# A nanobody against UPF0145 protein J4G00_10665

The target is J4G00_10665, a UPF0145 family protein from an Actinomycetes bacterium.

Target sequence: MLLSTTSEVPGHTITAYKGMVISQVTAGRHLGKDVLAGVRDVFGGRSKSLEKDLEAARQQALSELAAKAQQIGANAVVGIRLDMENVAGSMLLFVGQGTAVTATRG

Starting nanobody: QVQLVESGGGSVQAGGSLRLSCAASGSIFGVILMGWYRQAPGKQRELVAAILNNGQIFYADFVKGRFTISRDNAKNTVYLQMNSLKPEDTAVYYCKALIIRLRPPSSTKSYWGQGTQVTVSS

Here is the predicted structure of the unmutated complex.
């Protein structure tokens, strides 16, 4: 799975547009009891531990974009954007989006 | 542009129930999150409940099972069923939507409703 923040995949030609893909990953402390599967950790402690947990959330958001693109028959995602939203106090939502495409070398 | 329309607020006695609804319309590709926030006079706006398009639900601790958030994806509408209302729940309730727009630049944006008053009498 090829990932690009630009509209192109270097050294490739886009042959089909499969659709938009979206990923959502939460990172936060002391989440409510109704938090469903997909939230890996509740953060606490020092600022350096928080930095590692935020980086993990960003990486998971990209990984989920790639997985969703593969599910709809793509081999690349172009125009990737990651946004972060504060939902409540210590809870952050990472939103990834991009366009799933098929691309061939050349 | 995106528009949020809230309804269902009003006055009720302690122990009563209200059902809020909020519909999103306009140039919407996808609705990532819909939720309810509230603001009492002199206080900061606080999350009540939120629901993501993947089915994840978040409730504030003060809800304690009294409120239920639900979503009709076909109508881009979120509901808040509020039971066992207390005077402390008196506030303006705002609908929030985090939306992916169809038009460039493509981005997520937050939109807020005008708010609906909920008043709970002792």
């Amino acid at each position: 799975m090829l990932l690009s923040t630009t509209s192109e995949v270097p050294g490739h030609t886009i042959t089909a547009y499969k659709g938009m893909v979206i990923s959502q990953v939460t990172a936060g402390r002391h989440l409510g009891k109704d938090v469903l599967a997909g939230v890996r950790d509740v953060f606490g402690g020092r600022s350096k531990s928080l930095e590692k947990d935020l980086e993990a959330a960003r990486q998971q958001a990209l990984s989920e974009l790639a997985a969703k693109a593969q599910q709809i028959g793509a081999n690349a995602v172009v125009g990737i954007r990651l946004d972060m939203e504060n939902v409540a106090g210590s809870m952050l939502l990472f939103v990834g989006q991009g366009t799933a495409v098929t691309a061939t070398r050349g | 542009q995106v528009q949020l329309v809230e309804s269902g607020g009003g006055s009720v006695q302690a122990g009563g129930s209200l059902r809020l609804s909020c519909a999103a319309s306009g140039s919407i590709f996808g609705v990532i999150l819909m939720g309810w926030y509230r603001q009492a006079p002199g206080k900061q706006r606080e999350l009540v409940a939120a629901i993501l398009n993947n089915g994840q639900i978040f409730y504030a601790d003060f809800v304690k099972g009294r409120f239920t958030i639900s979503r009709d994806n076909a109508k881009n509408t979120v509901y808040l069923q509020m039971n066992s209302l207390k005077p402390e729940d008196t506030a303006v309730y705002y609908c929030k939507a985090l939306i992916i727009r169809l038009r460039p630049p493509s981005s997520t944006k937050s939109y807020w409703g005008q708010g609906t008053q909920v008043t709970v009498s002792s």

The site lies mainly on the target's beta strands, where nonpolar M20, I22, V87, M91, L93 and V95 mix with polar Q24, T26 and Q97 and charged R81, D83 and E85. The binder reaches it with its three CDR loops and part of its framework. Numbering is sequential along each chain.

All structures and binding changes here are computed predictions, not laboratory measurements. Each variant makes several replacements in the binder and is compared with the working design, the best so far, which changes only where stated.

## The loops over the central strands

We begin with I to E at position 100 and S to Q at 106. I100 rests on target M20 and I22, while S106 grazes M20, R81 and Q97. The predicted loss is large, and no reliable binding arrangement emerges. A charge against nonpolar side chains is a plausible cause.

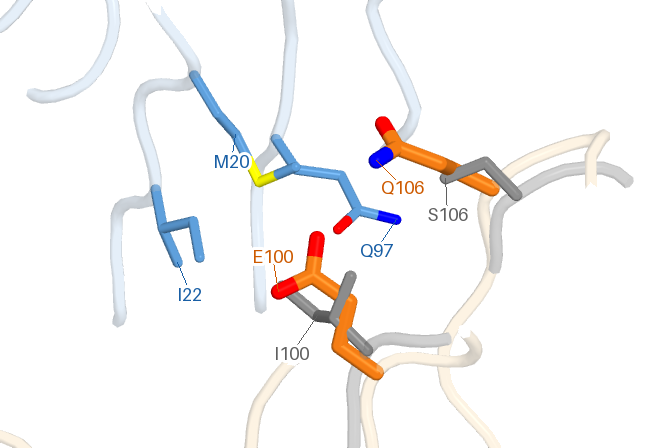
I to E at 100 and S to Q at 106 near target M20, I22 and Q97, with old side chains gray, new ones orange and target residues blue. Dashes in these pictures mark polar contacts in a single prediction; the description keeps to bonds found in a majority of the models.

Next come F to L at position 29, which lies against target M20 and I22, and L to H at 98, which lies against E85. Predicted binding is sharply reduced, leaving the complex uncertain. Either the smaller side chain at 29 or the more polar one at 98 could weaken packing.

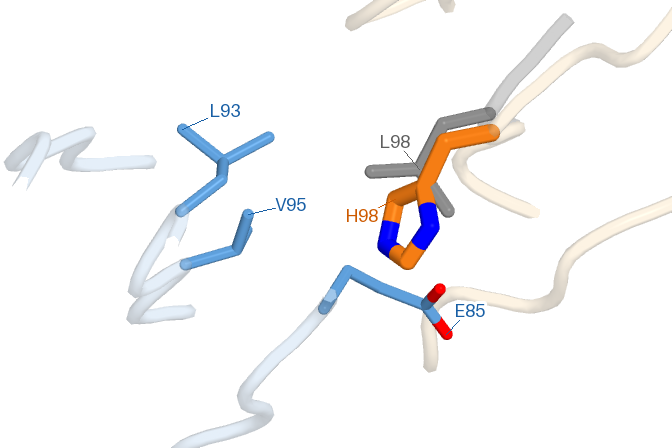
L to H at 98, with target E85, L93 and V95.

Another variant combines I to L at position 32, N to L at 54, G to S at 55 and F to S at 58. I32 contacts target I22, Q24 and V95, and F58 contacts T26, V35 and M91; N54 skims Q24, and G55 has no stable partner. The predicted effect is strongly negative. Without a dependable structure, lost packing at 32 or 58 is only a guess.

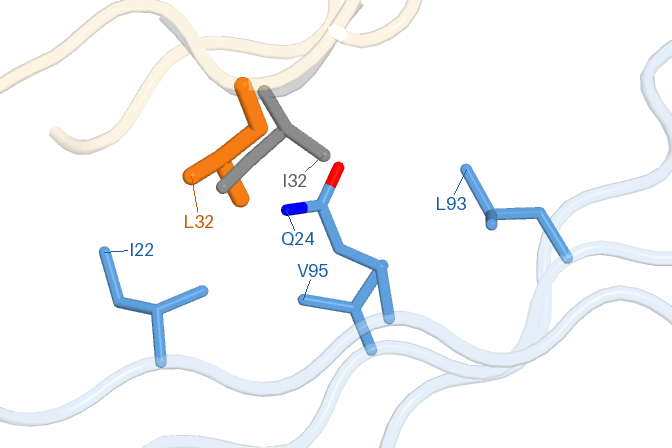
I to L at 32, overlaid on the earlier complex, with target I22, Q24, L93 and V95.

I to R at position 32 alters the same contacts, now alongside T to D at 108, where threonine hydrogen-bonds to target D83 and touches V95. This is predicted to impair binding severely, and the placement becomes unreliable. Arginine may suit nonpolar neighbors poorly, and aspartate may repel D83.

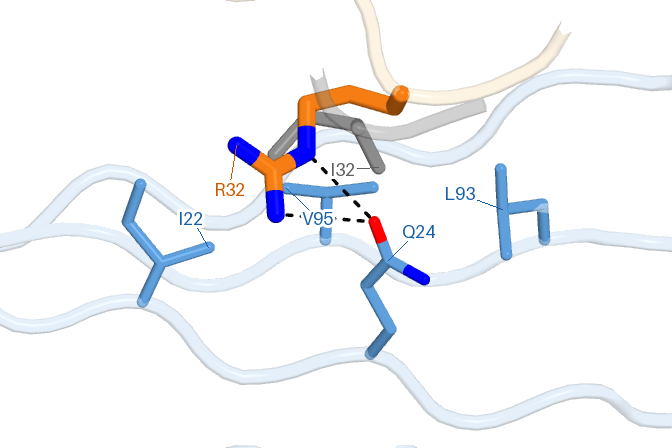
I to R at 32, with target I22, Q24, L93 and V95.

G to I at position 30 and R to G at 103 change residues with no lasting target contact. Predicted binding is improved, and this becomes the working design. I30 settles against target I22, G103 stays free, and binder T108 gains a hydrogen bond to Q97. Added nonpolar packing is a likely reason, though removing the arginine may contribute.

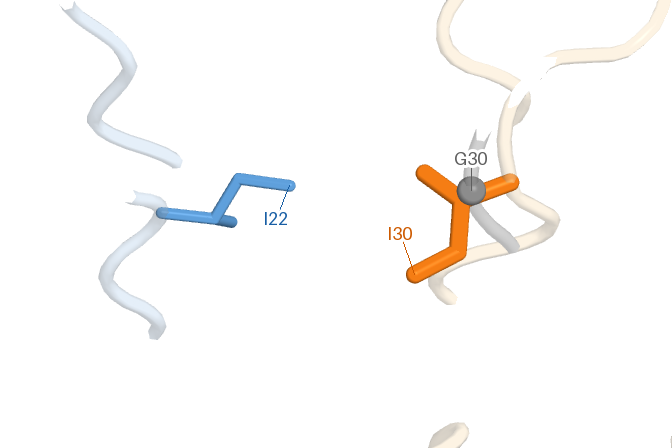
G to I at 30, with target I22.

## Around target M20, Q24 and Q97

I to T at position 100 comes with S to D at 106. I100 now covers target M20, I22 and Q97, and S106 hydrogen-bonds to Q97. The pair is predicted to be harmful. T100 keeps only M20, and D106 merely brushes R81 and Q97, so reduced packing and the missing hydrogen bond may both matter.

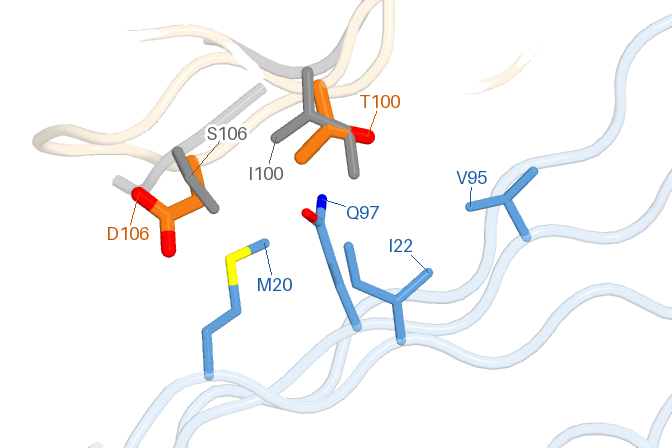
I to T at 100 and S to D at 106, with target M20, I22, V95 and Q97.

N to R at position 53 and S to N at 106 replace residues that hydrogen-bond to target Q24 and Q97, respectively. Predicted binding is essentially unchanged. N106 keeps the Q97 bond and adds a backbone hydrogen bond with R81, while R53 only grazes I22 and Q24. Gains and losses may cancel.

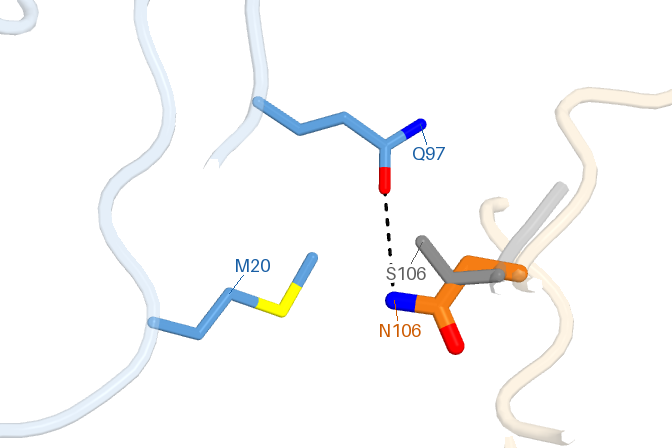
S to N at 106, with target M20 and Q97.

Now consider I to Q at position 32, which sits against target Q24 and V95, and N to Y at 53, which hydrogen-bonds to Q24. The result is a predicted loss. Yet both new residues hydrogen-bond with Q24, Y53 through backbone, and Q32 still touches V95. Such bonds may not repay the cost of taking a polar side chain out of water.

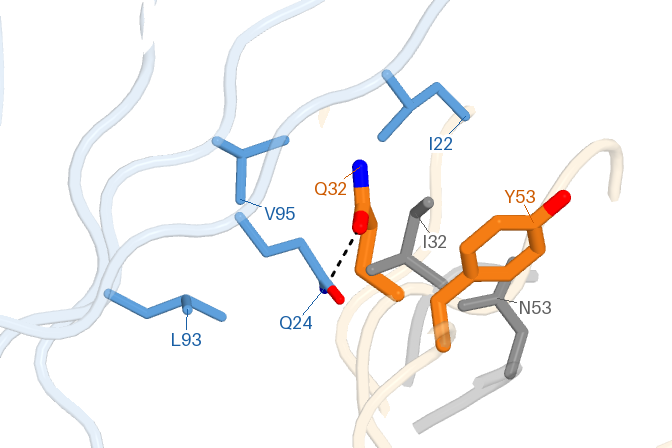
I to Q at 32 and N to Y at 53, with target I22, Q24, L93 and V95.

F to Y at position 58 accompanies I to M at 100. F58 leans on target T26 and M91, and I100 on M20, I22 and Q97. Predicted binding is reduced. Y58 adds a hydrogen bond to T26 and reaches target L31 and L36, while M100 keeps the old partners, so the contacts do not explain the loss.

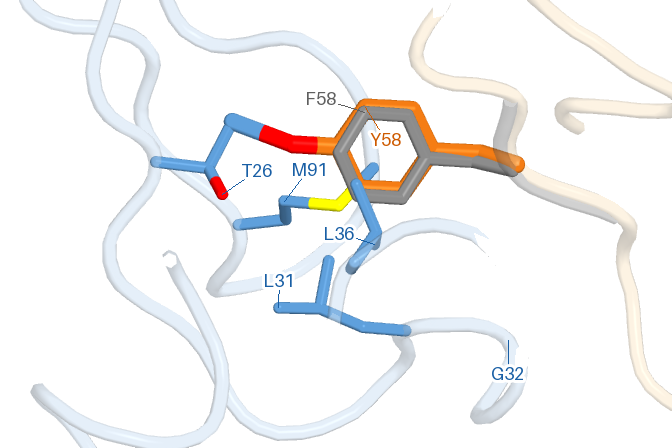
F to Y at 58, with the old binder overlaid on the new complex, beside target T26, L31, G32, L36 and M91.

## The strand carrying target D83 to V87

This variant makes L to F at position 33, N to Q at 54, L to G at 98 and S to T at 106. The old residues respectively contact target V87, skim Q24, rest on E85 and hydrogen-bond to Q97. The predicted effect is strongly negative. F33 and T106 keep their partners, but G98 loses contact and the binder shifts, breaking N53's bond to Q24 and K96's salt bridge to E85. Removing the side chain at 98 may take away support.

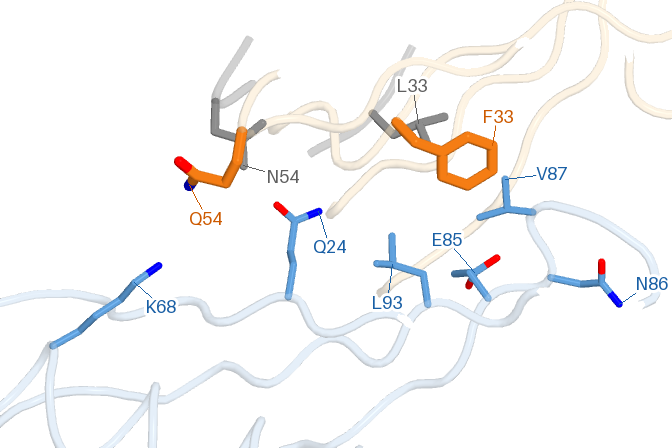
L to F at 33 and N to Q at 54, with target Q24, K68, E85, V87 and L93.

L to V at position 52 is paired with T to Y at 108. L52 touches target L93, while T108 hydrogen-bonds to D83 and Q97. Together they are predicted to impair binding. V52 meets Q24 instead of L93, and Y108 lies on D83 and V95 without those bonds. Shorter reach at 52 or ring bulk at 108 could be responsible.

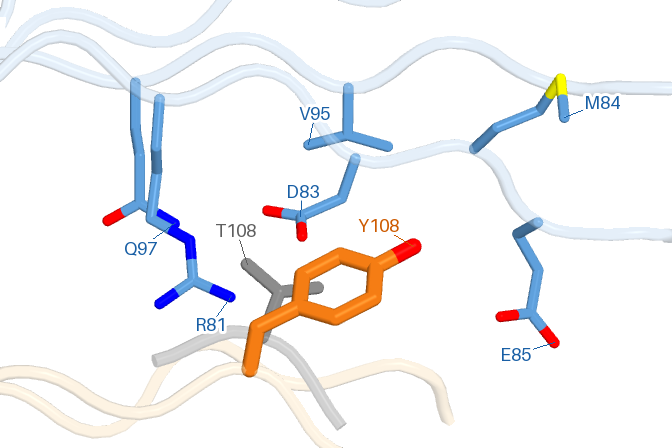
T to Y at 108, with target R81, D83, E85, V95 and Q97.

N to Q at position 54, at the edge of target Q24, returns with L to I at 98, against E85. These are predicted to be harmless, without a clear gain. Q54 grazes Q24 and K68, and I98 adds contact with L93, perhaps offsetting the loss of binder K96's salt bridge. This suggests Q54 was not the main cause of the earlier large loss.

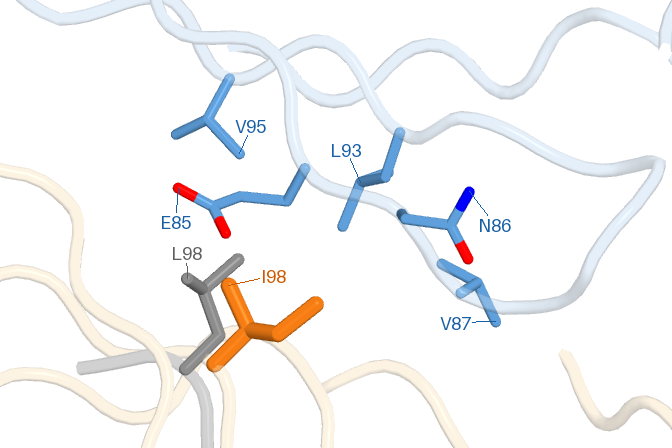
L to I at 98, with target E85, V87, L93 and V95.

## Across the sheet, from target M20 to M91

The next replacements are L to I at position 52, F to I at 58, L to F at 102 and T to L at 108. L52 contacts target L93, F58 contacts T26 and M91, L102 contacts M20, and T108 bonds to D83 and Q97. There is a predicted gain, making this the working design. I52 touches Q24 and L93, I58 keeps M91, F102 keeps M20, and L108 gives up the hydrogen bonds while lying against D83 and V95. Better nonpolar fit is plausible, but no single replacement can be credited.

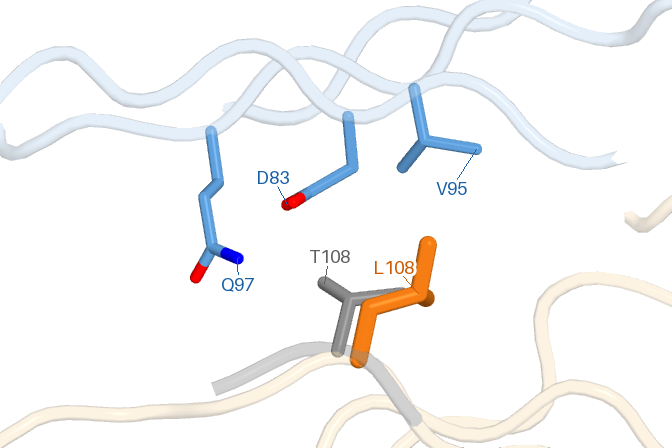
T to L at 108, with target D83, V95 and Q97.

We then try I to M at position 32, I to H at 52, I to V at 58 and L to H at 108. The old residues cover target V95, Q24, L93, M91 and D83. Predicted binding is greatly reduced. The binder docks differently, with M32, H52 and V58 around target L31 to V39 and H108 hydrogen-bonding to E51. Polar histidines may fit the original surface poorly.

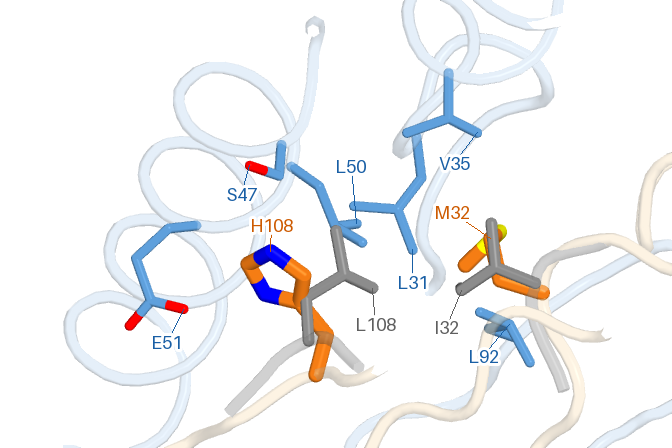
L to H at 108 and I to M at 32, with the old binder overlaid on the new complex, beside target L31, V35, S47, L50 and E51.

Another variant brings N to F at position 53, N to Y at 54, I to R at 58 and I to L at 100. Both asparagines skim target Q24, I58 touches M91, and I100 covers M20, I22 and Q97. The predicted loss is large, with no trustworthy complex. Crowding near Q24 and a charge beside M91 are possible causes.

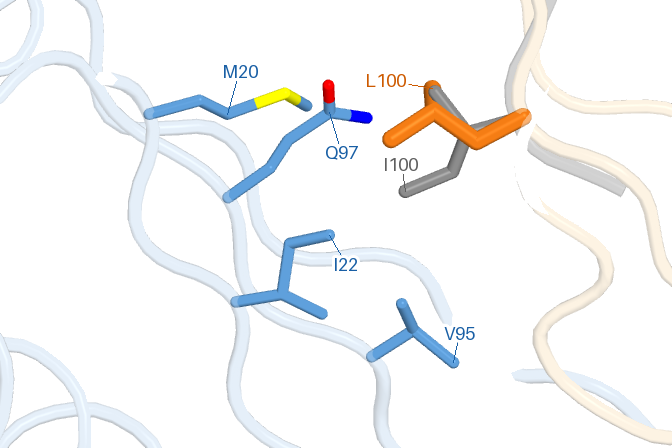
I to L at 100, overlaid on the earlier complex, with target M20, I22, V95 and Q97.

I to F at position 30, against target I22, comes with K to R at 96, which forms a salt bridge with E85. Predicted binding is about the same. Although the binder shifts, F30 keeps I22, and R96 keeps the bridge while hydrogen-bonding to N86's backbone. Preserving each position's chemistry probably explains the tolerance.

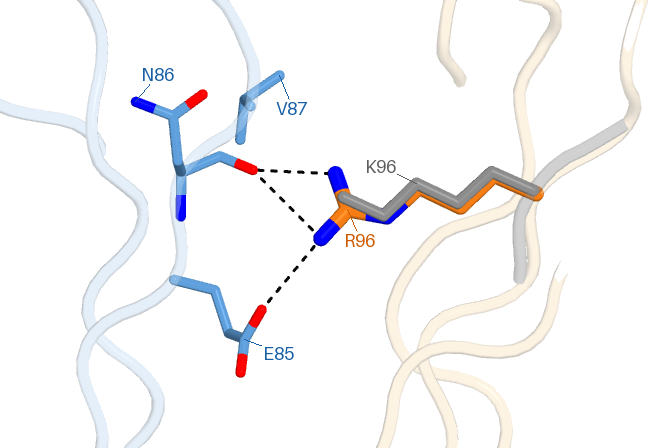
K to R at 96, with the old binder overlaid on the new complex, beside target E85, N86 and V87.

I to L at position 32 is now combined with N to V at 53, I to F at 58 and L to I at 108. I32 and L108 share target V95, L108 also meets D83, N53 grazes Q24, and I58 touches M91. The combination is predicted to be very harmful, and no convincing arrangement appears. All the new residues are nonpolar, suggesting that shape matters too.

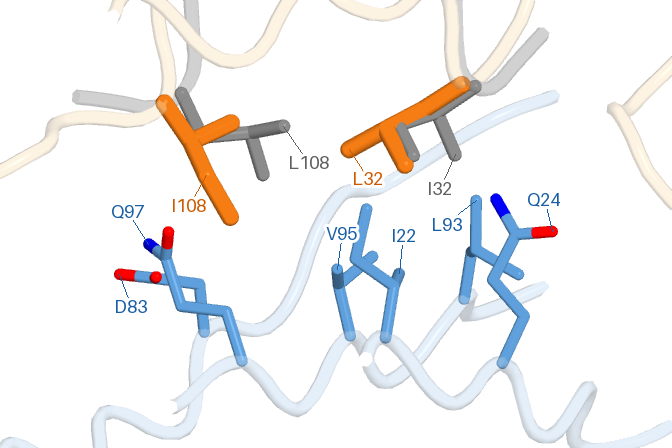
L to I at 108 and I to L at 32, with target I22, Q24, D83, L93, V95 and Q97.

## The edges near target K68 and R81

N to R at position 53 and S to N at 106 return. In this working design, N53 only skims target Q24, and S106 only skims R81 and Q97. The predicted effect is positive, and the pair is carried forward. R53 lies against I22, despite the like charge of nearby target K68. N106 makes a backbone hydrogen bond with R81 and bonds to Q97, while binder N54 gains a backbone hydrogen bond with Q24. The previously neutral pair may help here because the old residues have no hydrogen bonds to lose.

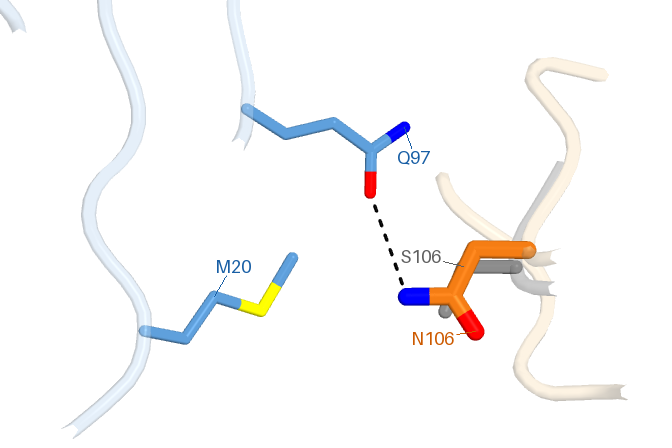
S to N at 106, with target M20 and Q97.

I to L at position 52, against target Q24, is joined by R to L at 53, against I22 and near K68. Predicted binding is reduced. Both leucines keep the packing, L52 adds L93, and the like-charge pairing disappears, so their own contacts do not explain it. Binder Q56 loses a hydrogen bond to T26, which may contribute.

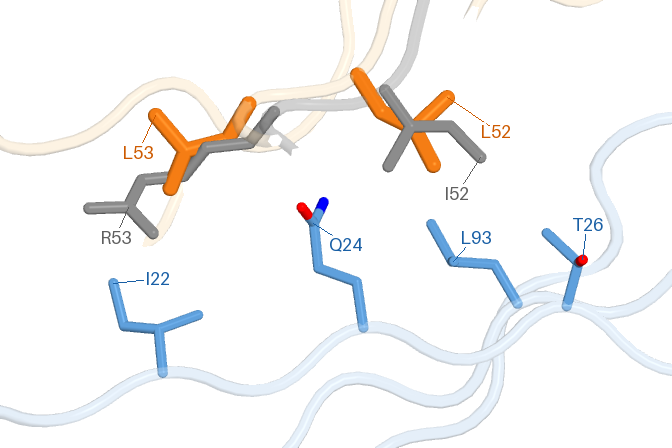
I to L at 52 and R to L at 53, with target I22, Q24, T26 and L93.

## What the target favors

The best design carries I30, I52, R53, I58, F102, G103, N106 and L108. Its modelled interface is confident, and its predicted binding is greatly improved over the start.

Final sequence: QVQLVESGGGSVQAGGSLRLSCAASGSIFIVILMGWYRQAPGKQRELVAAIIRNGQIIYADFVKGRFTISRDNAKNTVYLQMNSLKPEDTAVYYCKALIIRFGPPNSLKSYWGQGTQVTVSS

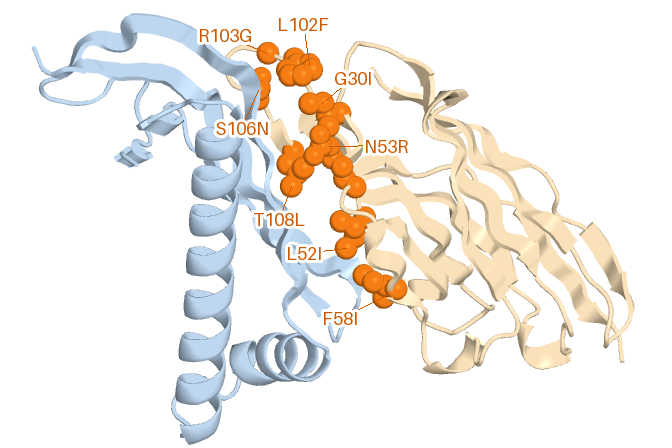
The whole final complex, with the target pale blue, the binder pale orange and side chains differing from the start as orange spheres.

The predictions favor broad nonpolar coverage of the strands. Binder I30, I100 and F102 cover the target's M20 and I22 patch, I32 and L108 cover V95, I52 meets Q24, I58 meets M91, and L33 and L47 meet V87 and A88. Position 30 also appears to accept phenylalanine, and 98, against target E85, either leucine or isoleucine.

Polar groups are favored around this packing: binder N54 and Q56 at target Q24 and T26, N106 at R81 and Q97, Y37 at the V87 backbone, and S110 with a positive residue at 96 facing E85. Position 53 accommodates a long arginine reaching I22.

The predictions argue against charges at binder 32, 58, 100 and 108, glycine at 98, and trading nonpolar residues for extra hydrogen bonds. Every variant replacing I32 or I100 has a predicted loss, so keeping both is the cautious choice, although neither was changed alone.